User: A binder at this site on the bacterial co-chaperonin GroES has to cover exposed hydrophobic side chains while satisfying the backbone groups and charges around them. How do changes to a nanobody affect that balance?

Target: MNIQPLGNRILVKRSKASSSKGGILLPESAQEKPKEGEVIAVGPGKRSEDGELEKLNCKIGDQVLFGAYAGTEVEEEYLILAEDDILGILVTQ

Starting nanobody: EVQLVESGGRLVRTGGSLRLSCAASGFTSSIDLMGWFRQAPGKEREVVAAINWRGGGAWHADFVKGRFTISRDNAKNTVYLQMNSLKPEDTAVYYCAANTQDRQNMSESSYDYWGQGTQVTVSS

Co-folded model of the target and the binder:
């Protein structure tokens, strides 16, 4: 997958689901657990009002945690996320 | 200017192990990302692994996960590729590359300095 994210976006390969579901009947308001993925590419950042480029904190190889419904799937297992969709970076990796 | 010199490529048997080294010299403070690429006969050059030079972690392509490990020794300005469980399909020229343009992308075009390559041959 050769995509260069623009702005403050990142390209992530989603980790395979540990299990798609153990239950069967979920309330409509039930929230899935956050998803994990590996950062493949990082956008150049956003310009501030002063014109300065604000770079993202993520780097390739980082494992990131994001909301179950975040981002746009561009191919199976590959998503484009905005920086704001990222809940955290897993530091043990 | 950054200069990269690979070493360690040789003939090994299937199932064997090999460690490649890439010594960086020159203006190494400008390096953001180091990578290993390989090019097999008749194939396009492909990224094998990449590592952040300062902070961050490493990335490995799926076809080498569990078998190859990229690492770095900043005191020696050197990056390594430990290659285990080698297969004939791993036969290729392996290139070390450096990205000094503050780009976080593993595509070949993001790397502006390249070594001459080192041949790895895995016999069946």

Model: The structures and binding outcomes here are computational estimates, and none has been measured. Numbering is sequential along each chain and follows no antibody scheme. In the starting model, CDR3 lies across target Gln4, Ile40, Val42 and Ile60, CDR2 meets target Glu38, Lys59 and Ile60, and the framework forms salt bridges with target Lys13 and Glu38. This nanobody is the working design until a mutant outranks it.

User: In CDR3, binder Gln104 pairs backbone to backbone with target Val42, rests against Val42 and Lys59, and hydrogen-bonds to the Ile60 backbone. Binder Asn105 hydrogen-bonds to target Gln4. Does binding rise after Q104Y+N105T?

Model: No, predicted binding falls sharply. The mutant has no reliable placement on the target, and the effects of the two changes can't be separated here. Neither is kept.

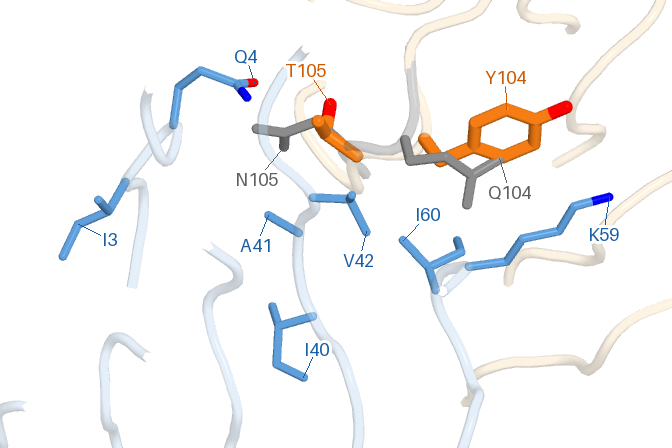
Q104Y+N105T is laid onto the earlier pose near target Gln4, Val42 and Ile60, with old side chains gray, new ones orange and target residues blue. Here and below, any dashes link polar atoms that lie close in one sampled model; some don't hold up in repeat predictions, and the text doesn't count them.

User: True or false: with Q104D alone, which replaces that same glutamine beside target Val42 and Ile60, the nanobody no longer binds as well as the working design.

Model: True, it is predicted to bind far less well, with no dependable pose. Aspartate is shorter, charged and unable to donate a side-chain hydrogen bond, so it probably suits the target backbone poorly. Gln104 stays.

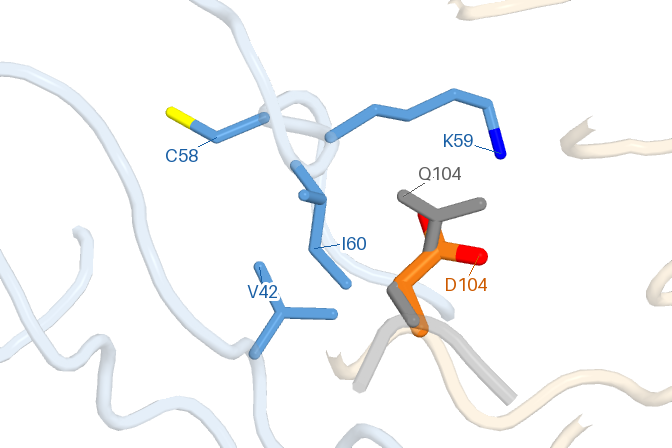
Q104D is shown beside target Val42, Lys59 and Ile60.

User: Binder Gly56 in CDR2 only grazes target Lys59, while binder Asn105 bonds to target Gln4. Is G56R+N105H bad news for binding?

Model: No, good news: predicted binding rises, and both changes enter the working design. Arg56 hydrogen-bonds to the backbone of target Asn57 and forms a salt bridge with target Asp62. His105 bonds to the target's Ile3 backbone and lies against Gln4 and Ala41.

Elsewhere, binder Trp59 gains contact with target Ile60, and binder Asp102 with target Pro44 and Leu53. Binder Leu33 loses its packing against target Ile60, and binder Arg54 and Gln104 draw away from target Lys59. The added charge pair plausibly helps, though neither change can take sole credit.

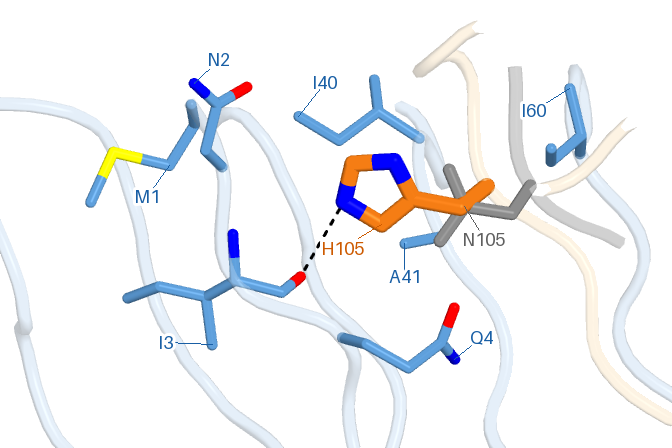
N105H is shown with target Ile3, Gln4 and Ala41.

User: Binder Asp102 in CDR3 now touches target Pro44, Leu53 and Lys55, forming a salt bridge with the lysine, and binder His105 holds the target's Ile3 backbone. True or false: D102G+H105T strengthens binding.

Model: False; computed binding gets much weaker, and the mutant is dropped. Its pose is uncertain, but glycine cannot form the salt bridge, and threonine may be too short to replace histidine.

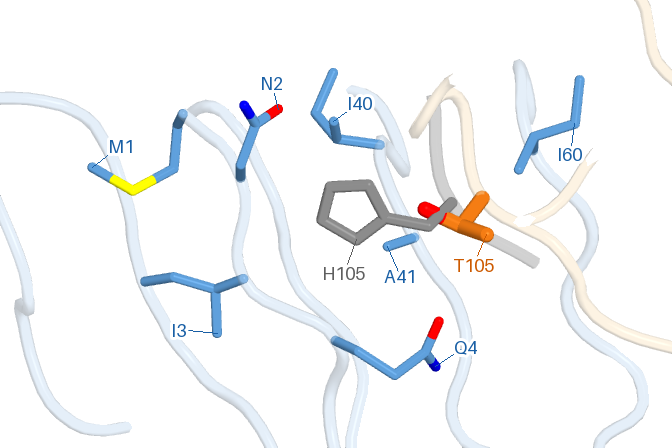
H105T is shown near target Ile3, Gln4 and Ala41.

User: What's the verdict on D102F+H105V, which replaces the same partners of target Lys55 and Ile3 with hydrophobic residues?

Model: Unfavourable, with far weaker predicted binding and no trustworthy pose. Hydrophobic surface apparently can't make up for the polar groups removed, although either change could be responsible. The working design stands.

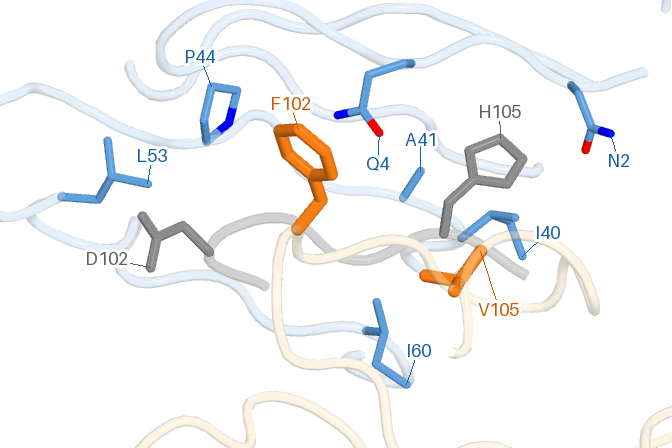
D102F+H105V is shown among target Gln4, Ala41, Pro44 and Leu53.

User: Binder Asp32 in CDR1 just brushes target Lys59, and binder Asp102 pairs with target Lys55. After D32S+D102G, does the nanobody bind more or less avidly?

Model: Much less avidly, the prediction suggests, so both aspartates stay. No clear binding mode emerges. Asp102 has more contacts to lose, making it the likelier cause, but it is not changed alone.

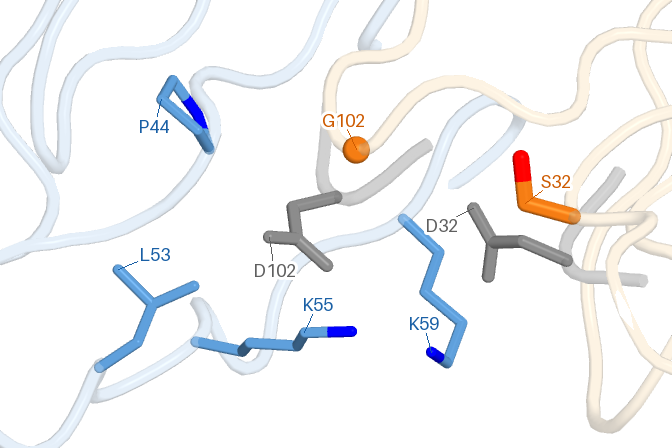
D32S+D102G is shown with target Pro44, Leu53, Lys55 and Lys59.

User: Binder Arg56 engages target Asn57 and Asp62, and binder His105 meets target Ile3, Gln4 and Ala41. Determine whether binding rises after R56G+H105G.

Model: It falls steeply in the prediction, and the mutant is set aside without a credible pose. The starting nanobody docks with Gly56 and differs from this mutant only at 105, which suggests that a side chain there matters.

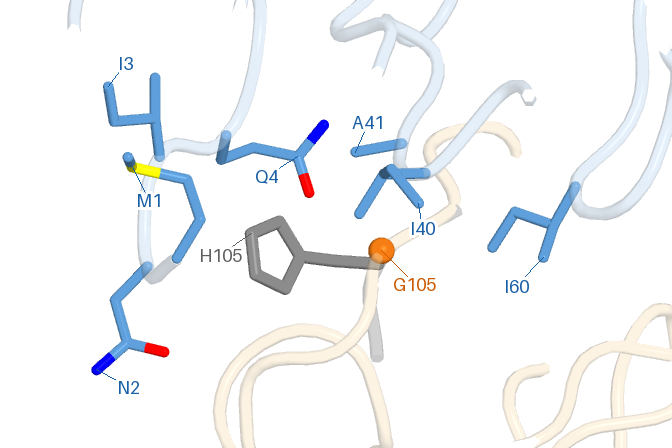
H105G is shown beside target Ile3, Gln4 and Ala41.

User: Binder Trp59 in CDR2 covers target Glu38 and Ile60, and binder Met106 in CDR3 also leans on Ile60. True or false: with W59H+M106V, binding no longer matches the working design.

Model: True, modelled binding is far poorer, and neither change is kept. The geometry is unresolved, but two smaller side chains may leave the hydrophobic surface around target Ile60 poorly covered.

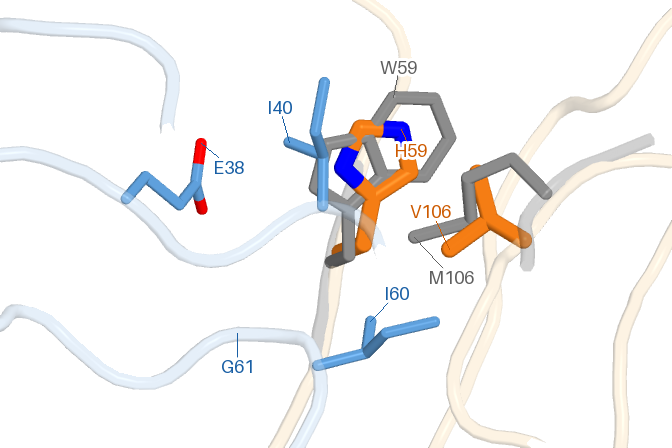
W59H+M106V is laid onto the earlier pose by target Glu38, Ile40 and Ile60.

User: Binder Arg54 in CDR2 hardly reaches target Lys59, whereas binder Arg56 bonds to target Asn57 and Asp62. Is R54K+R56L bad news?

Model: Yes, predicted binding suffers, so both arginines remain. Lys54 is similarly peripheral, Leu56 only skims target Asp62, and binder Trp59 loses contact with target Ile60. Losing Arg56's salt bridge and hydrogen bond is the likeliest explanation, though R54K may contribute.

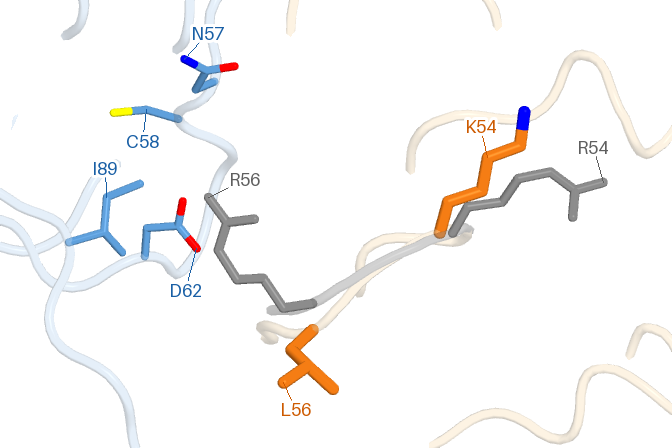
R54K+R56L is shown near target Asn57 and Asp62.

User: H105Y changes the ring that sits against target Gln4 and Ala41 and bonds to the Ile3 backbone. True or false: it strengthens binding.

Model: False; binding is expected to be much weaker, and the change is rejected. The model can't place this mutant with confidence. Tyrosine is probably too long to fit where histidine does and offer the same hydrogen bond.

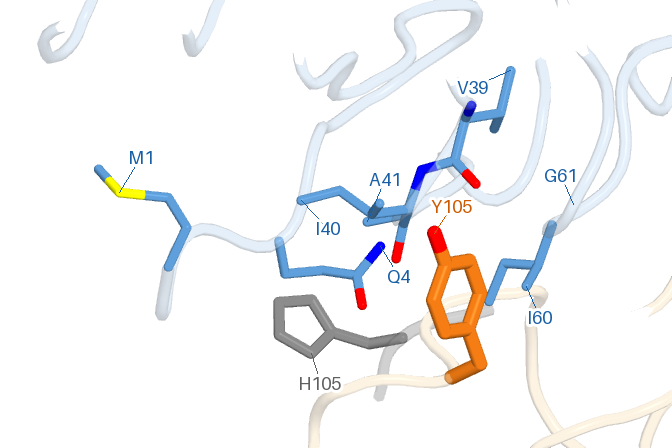
H105Y is laid onto the earlier pose near target Gln4, Ile40 and Ala41.

User: Binder Arg103 in CDR3 lies along target Gln4 and Pro44, and binder His105 still contacts target Ile3, Gln4 and Ala41. What's the verdict on R103Y+H105N?

Model: Favourable: predicted binding improves, and this becomes the working design, with Arg56 retained. Tyr103 spreads over target Gln4, Gly43 and Pro44. Asn105 hydrogen-bonds to both target Gln4 and the Ile3 backbone, while binder Asp102 loses its packing against target Lys55. An aromatic ring plausibly suits the glycine and proline surface, and an amide the polar groups beside it, but their contributions aren't separated.

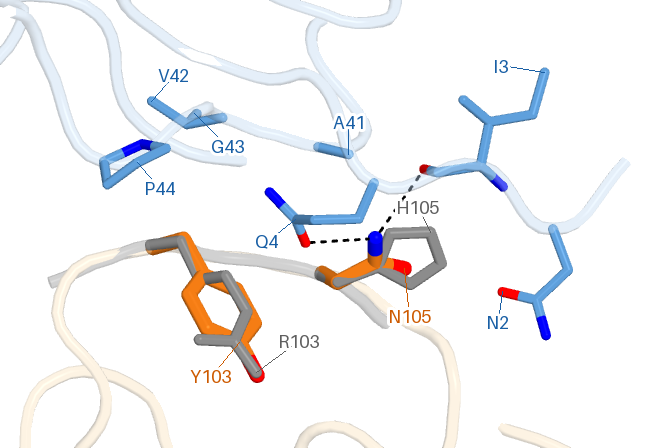
R103Y+H105N is shown with target Ile3, Gln4, Gly43 and Pro44.

User: In this working design, binder Leu33 in CDR1 touches target Ile60, and binder Tyr103 covers target Gln4, Gly43 and Pro44. After L33M+Y103P, is binding more or less avid?

Model: Far less avid, by the prediction, with no settled pose. Proline removes the aromatic ring and constrains the backbone next to binder Gln104, which could distort CDR3. The methionine's effect is unknown, and neither change is carried forward.

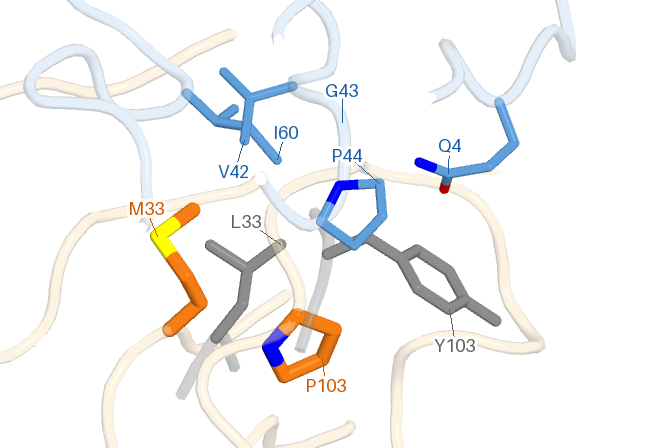
L33M+Y103P is shown near target Gly43, Pro44 and Ile60.

User: Binder Gln104 bonds to the backbone at target Val42 and Ile60, and binder Asn105 bonds to target Ile3 and Gln4. Does binding rise after Q104Y+N105P?

Model: No, computed binding drops a long way, so the working design holds. No convincing complex is modelled. Both side-chain amides are gone, and a bulky ring followed by proline may keep the loop from seating.

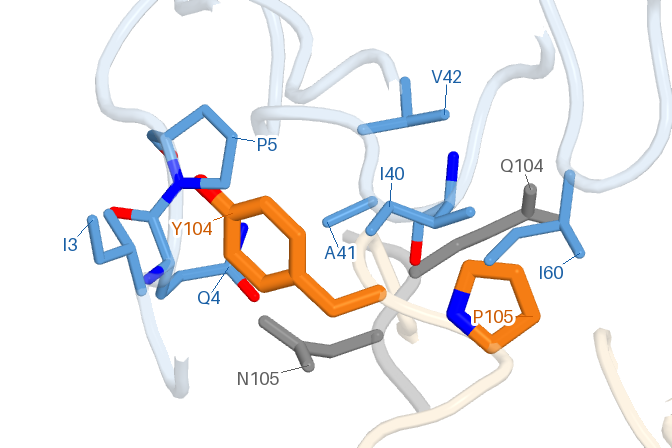
Q104Y+N105P is laid onto the earlier pose by target Ile3, Gln4, Val42 and Ile60.

User: True or false: with Q104Y alone, replacing the glutamine between target Val42 and Ile60, the nanobody no longer binds as well.

Model: True, it is predicted to bind far less well, again without a reliable pose. This change is therefore damaging even with Asn105 intact. Together with Q104D, it suggests that the site needs glutamine's reach and slim, neutral amide. Gln104 is retained.

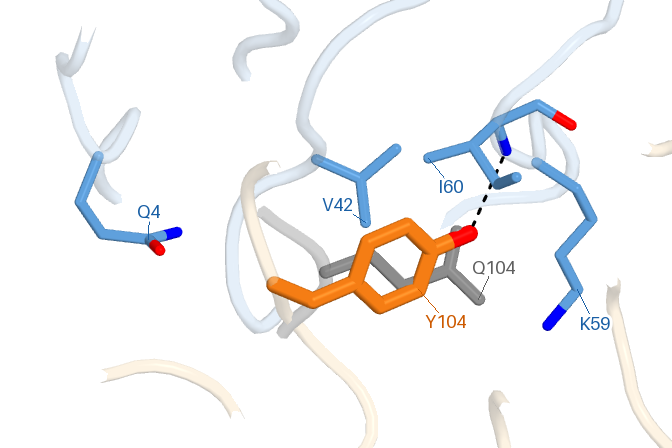
Q104Y is shown beside target Val42, Lys59 and Ile60.

User: Binder Met106 rests on target Ile60. Frankly, is M106L bad news for binding?

Model: No, good news: modelled binding rises, and Leu106 joins the working design. It contacts both target Ile40 and Ile60. Leucine is close to methionine in size but branched and less flexible, so it probably fits this hydrophobic patch more snugly.

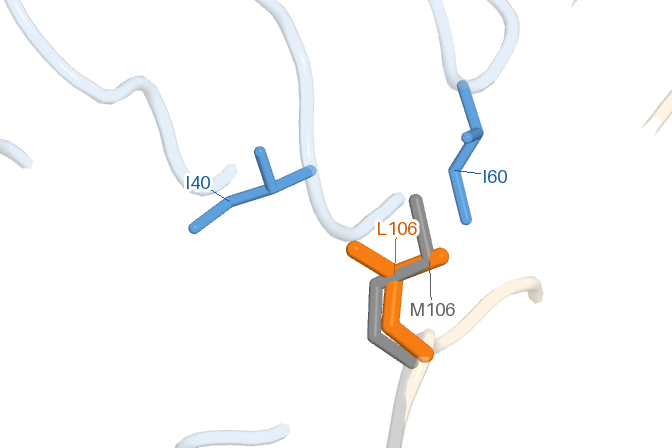
M106L is shown with target Ile40 and Ile60.

User: Binder Leu106 now spans those two target isoleucines. True or false: L106F strengthens binding.

Model: False; predicted binding gets much weaker, so leucine stays. Phe106 still touches both isoleucines, but binder Asn105 loses its hydrogen bond to the target's Ile3 backbone. The larger ring may push its neighbour out of position, though the contacts only partly explain so large a drop.

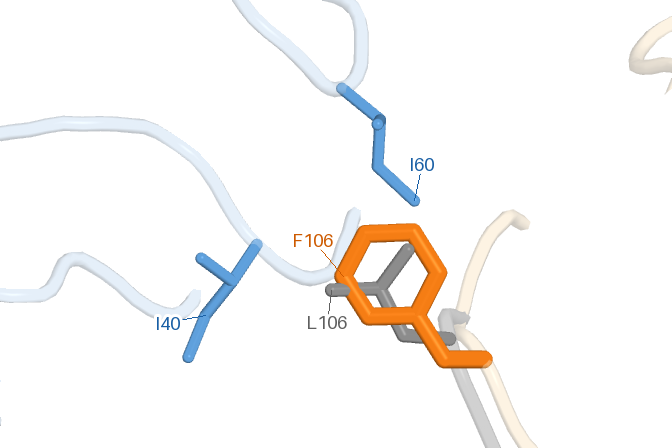
L106F is shown against target Ile40 and Ile60.

User: What's the verdict on N105T+L106F, which replaces both the amide bonded to target Ile3 and Gln4 and the leucine on target Ile40 and Ile60?

Model: Unfavourable, with far weaker computed binding, and the mutant is discarded. L106F alone keeps a defined pose and this pair does not, which hints that losing the asparagine adds to the disruption.

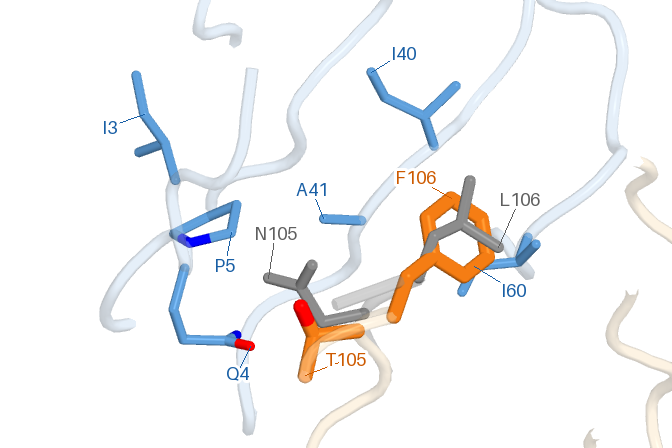
N105T+L106F is shown among target Ile3, Gln4, Ile40 and Ile60.

User: Which design ranks highest overall?

Model: The one carrying G56R+R103Y+M106L, with position 105 back at its starting asparagine. It is predicted to bind far better than the starting nanobody, and its modelled interface is moderately confident.

Its sequence is: EVQLVESGGRLVRTGGSLRLSCAASGFTSSIDLMGWFRQAPGKEREVVAAINWRGRGAWHADFVKGRFTISRDNAKNTVYLQMNSLKPEDTAVYYCAANTQDYQNLSESSYDYWGQGTQVTVSS

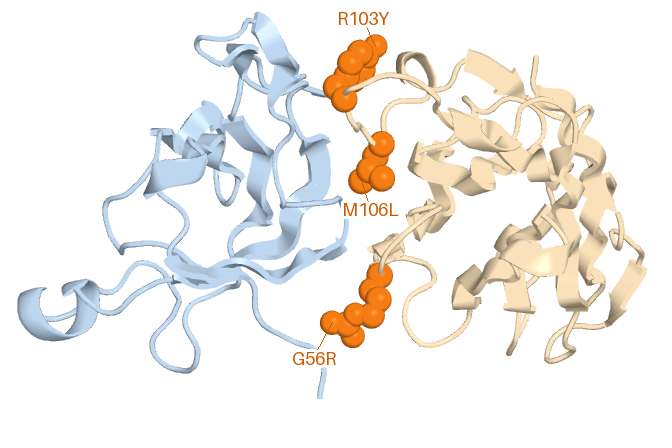
The whole final complex shows the target in pale blue and the binder in pale orange, with the G56R+R103Y+M106L side chains as orange spheres.

User: What does this target want from a binder?

Model: The predictions favour a CDR3 that hydrogen-bonds to the target backbone and flanks those bonds with closely fitted packing. Binder Gln104 is central, engaging target Val42 and Ile60. Binder position 105 suits a compact hydrogen-bonding residue, asparagine or histidine, facing target Ile3 and Gln4. Position 106 favours a medium hydrophobic side chain against target Ile40 and Ile60, with leucine ahead of methionine.

The other preferences rest on paired changes and are less certain. They point to binder Tyr103 over target Gly43 and Pro44, binder Asp102 beside target Pro44 and Leu53, binder Trp59 over target Glu38 and Ile60, and binder Arg56 within reach of target Asp62.

The predictions argue most directly against aspartate or tyrosine at binder position 104, tyrosine at 105 and phenylalanine at 106. Mutants with glycine or proline in this stretch of CDR3, or threonine or valine at 105, also fare badly, though always alongside another change.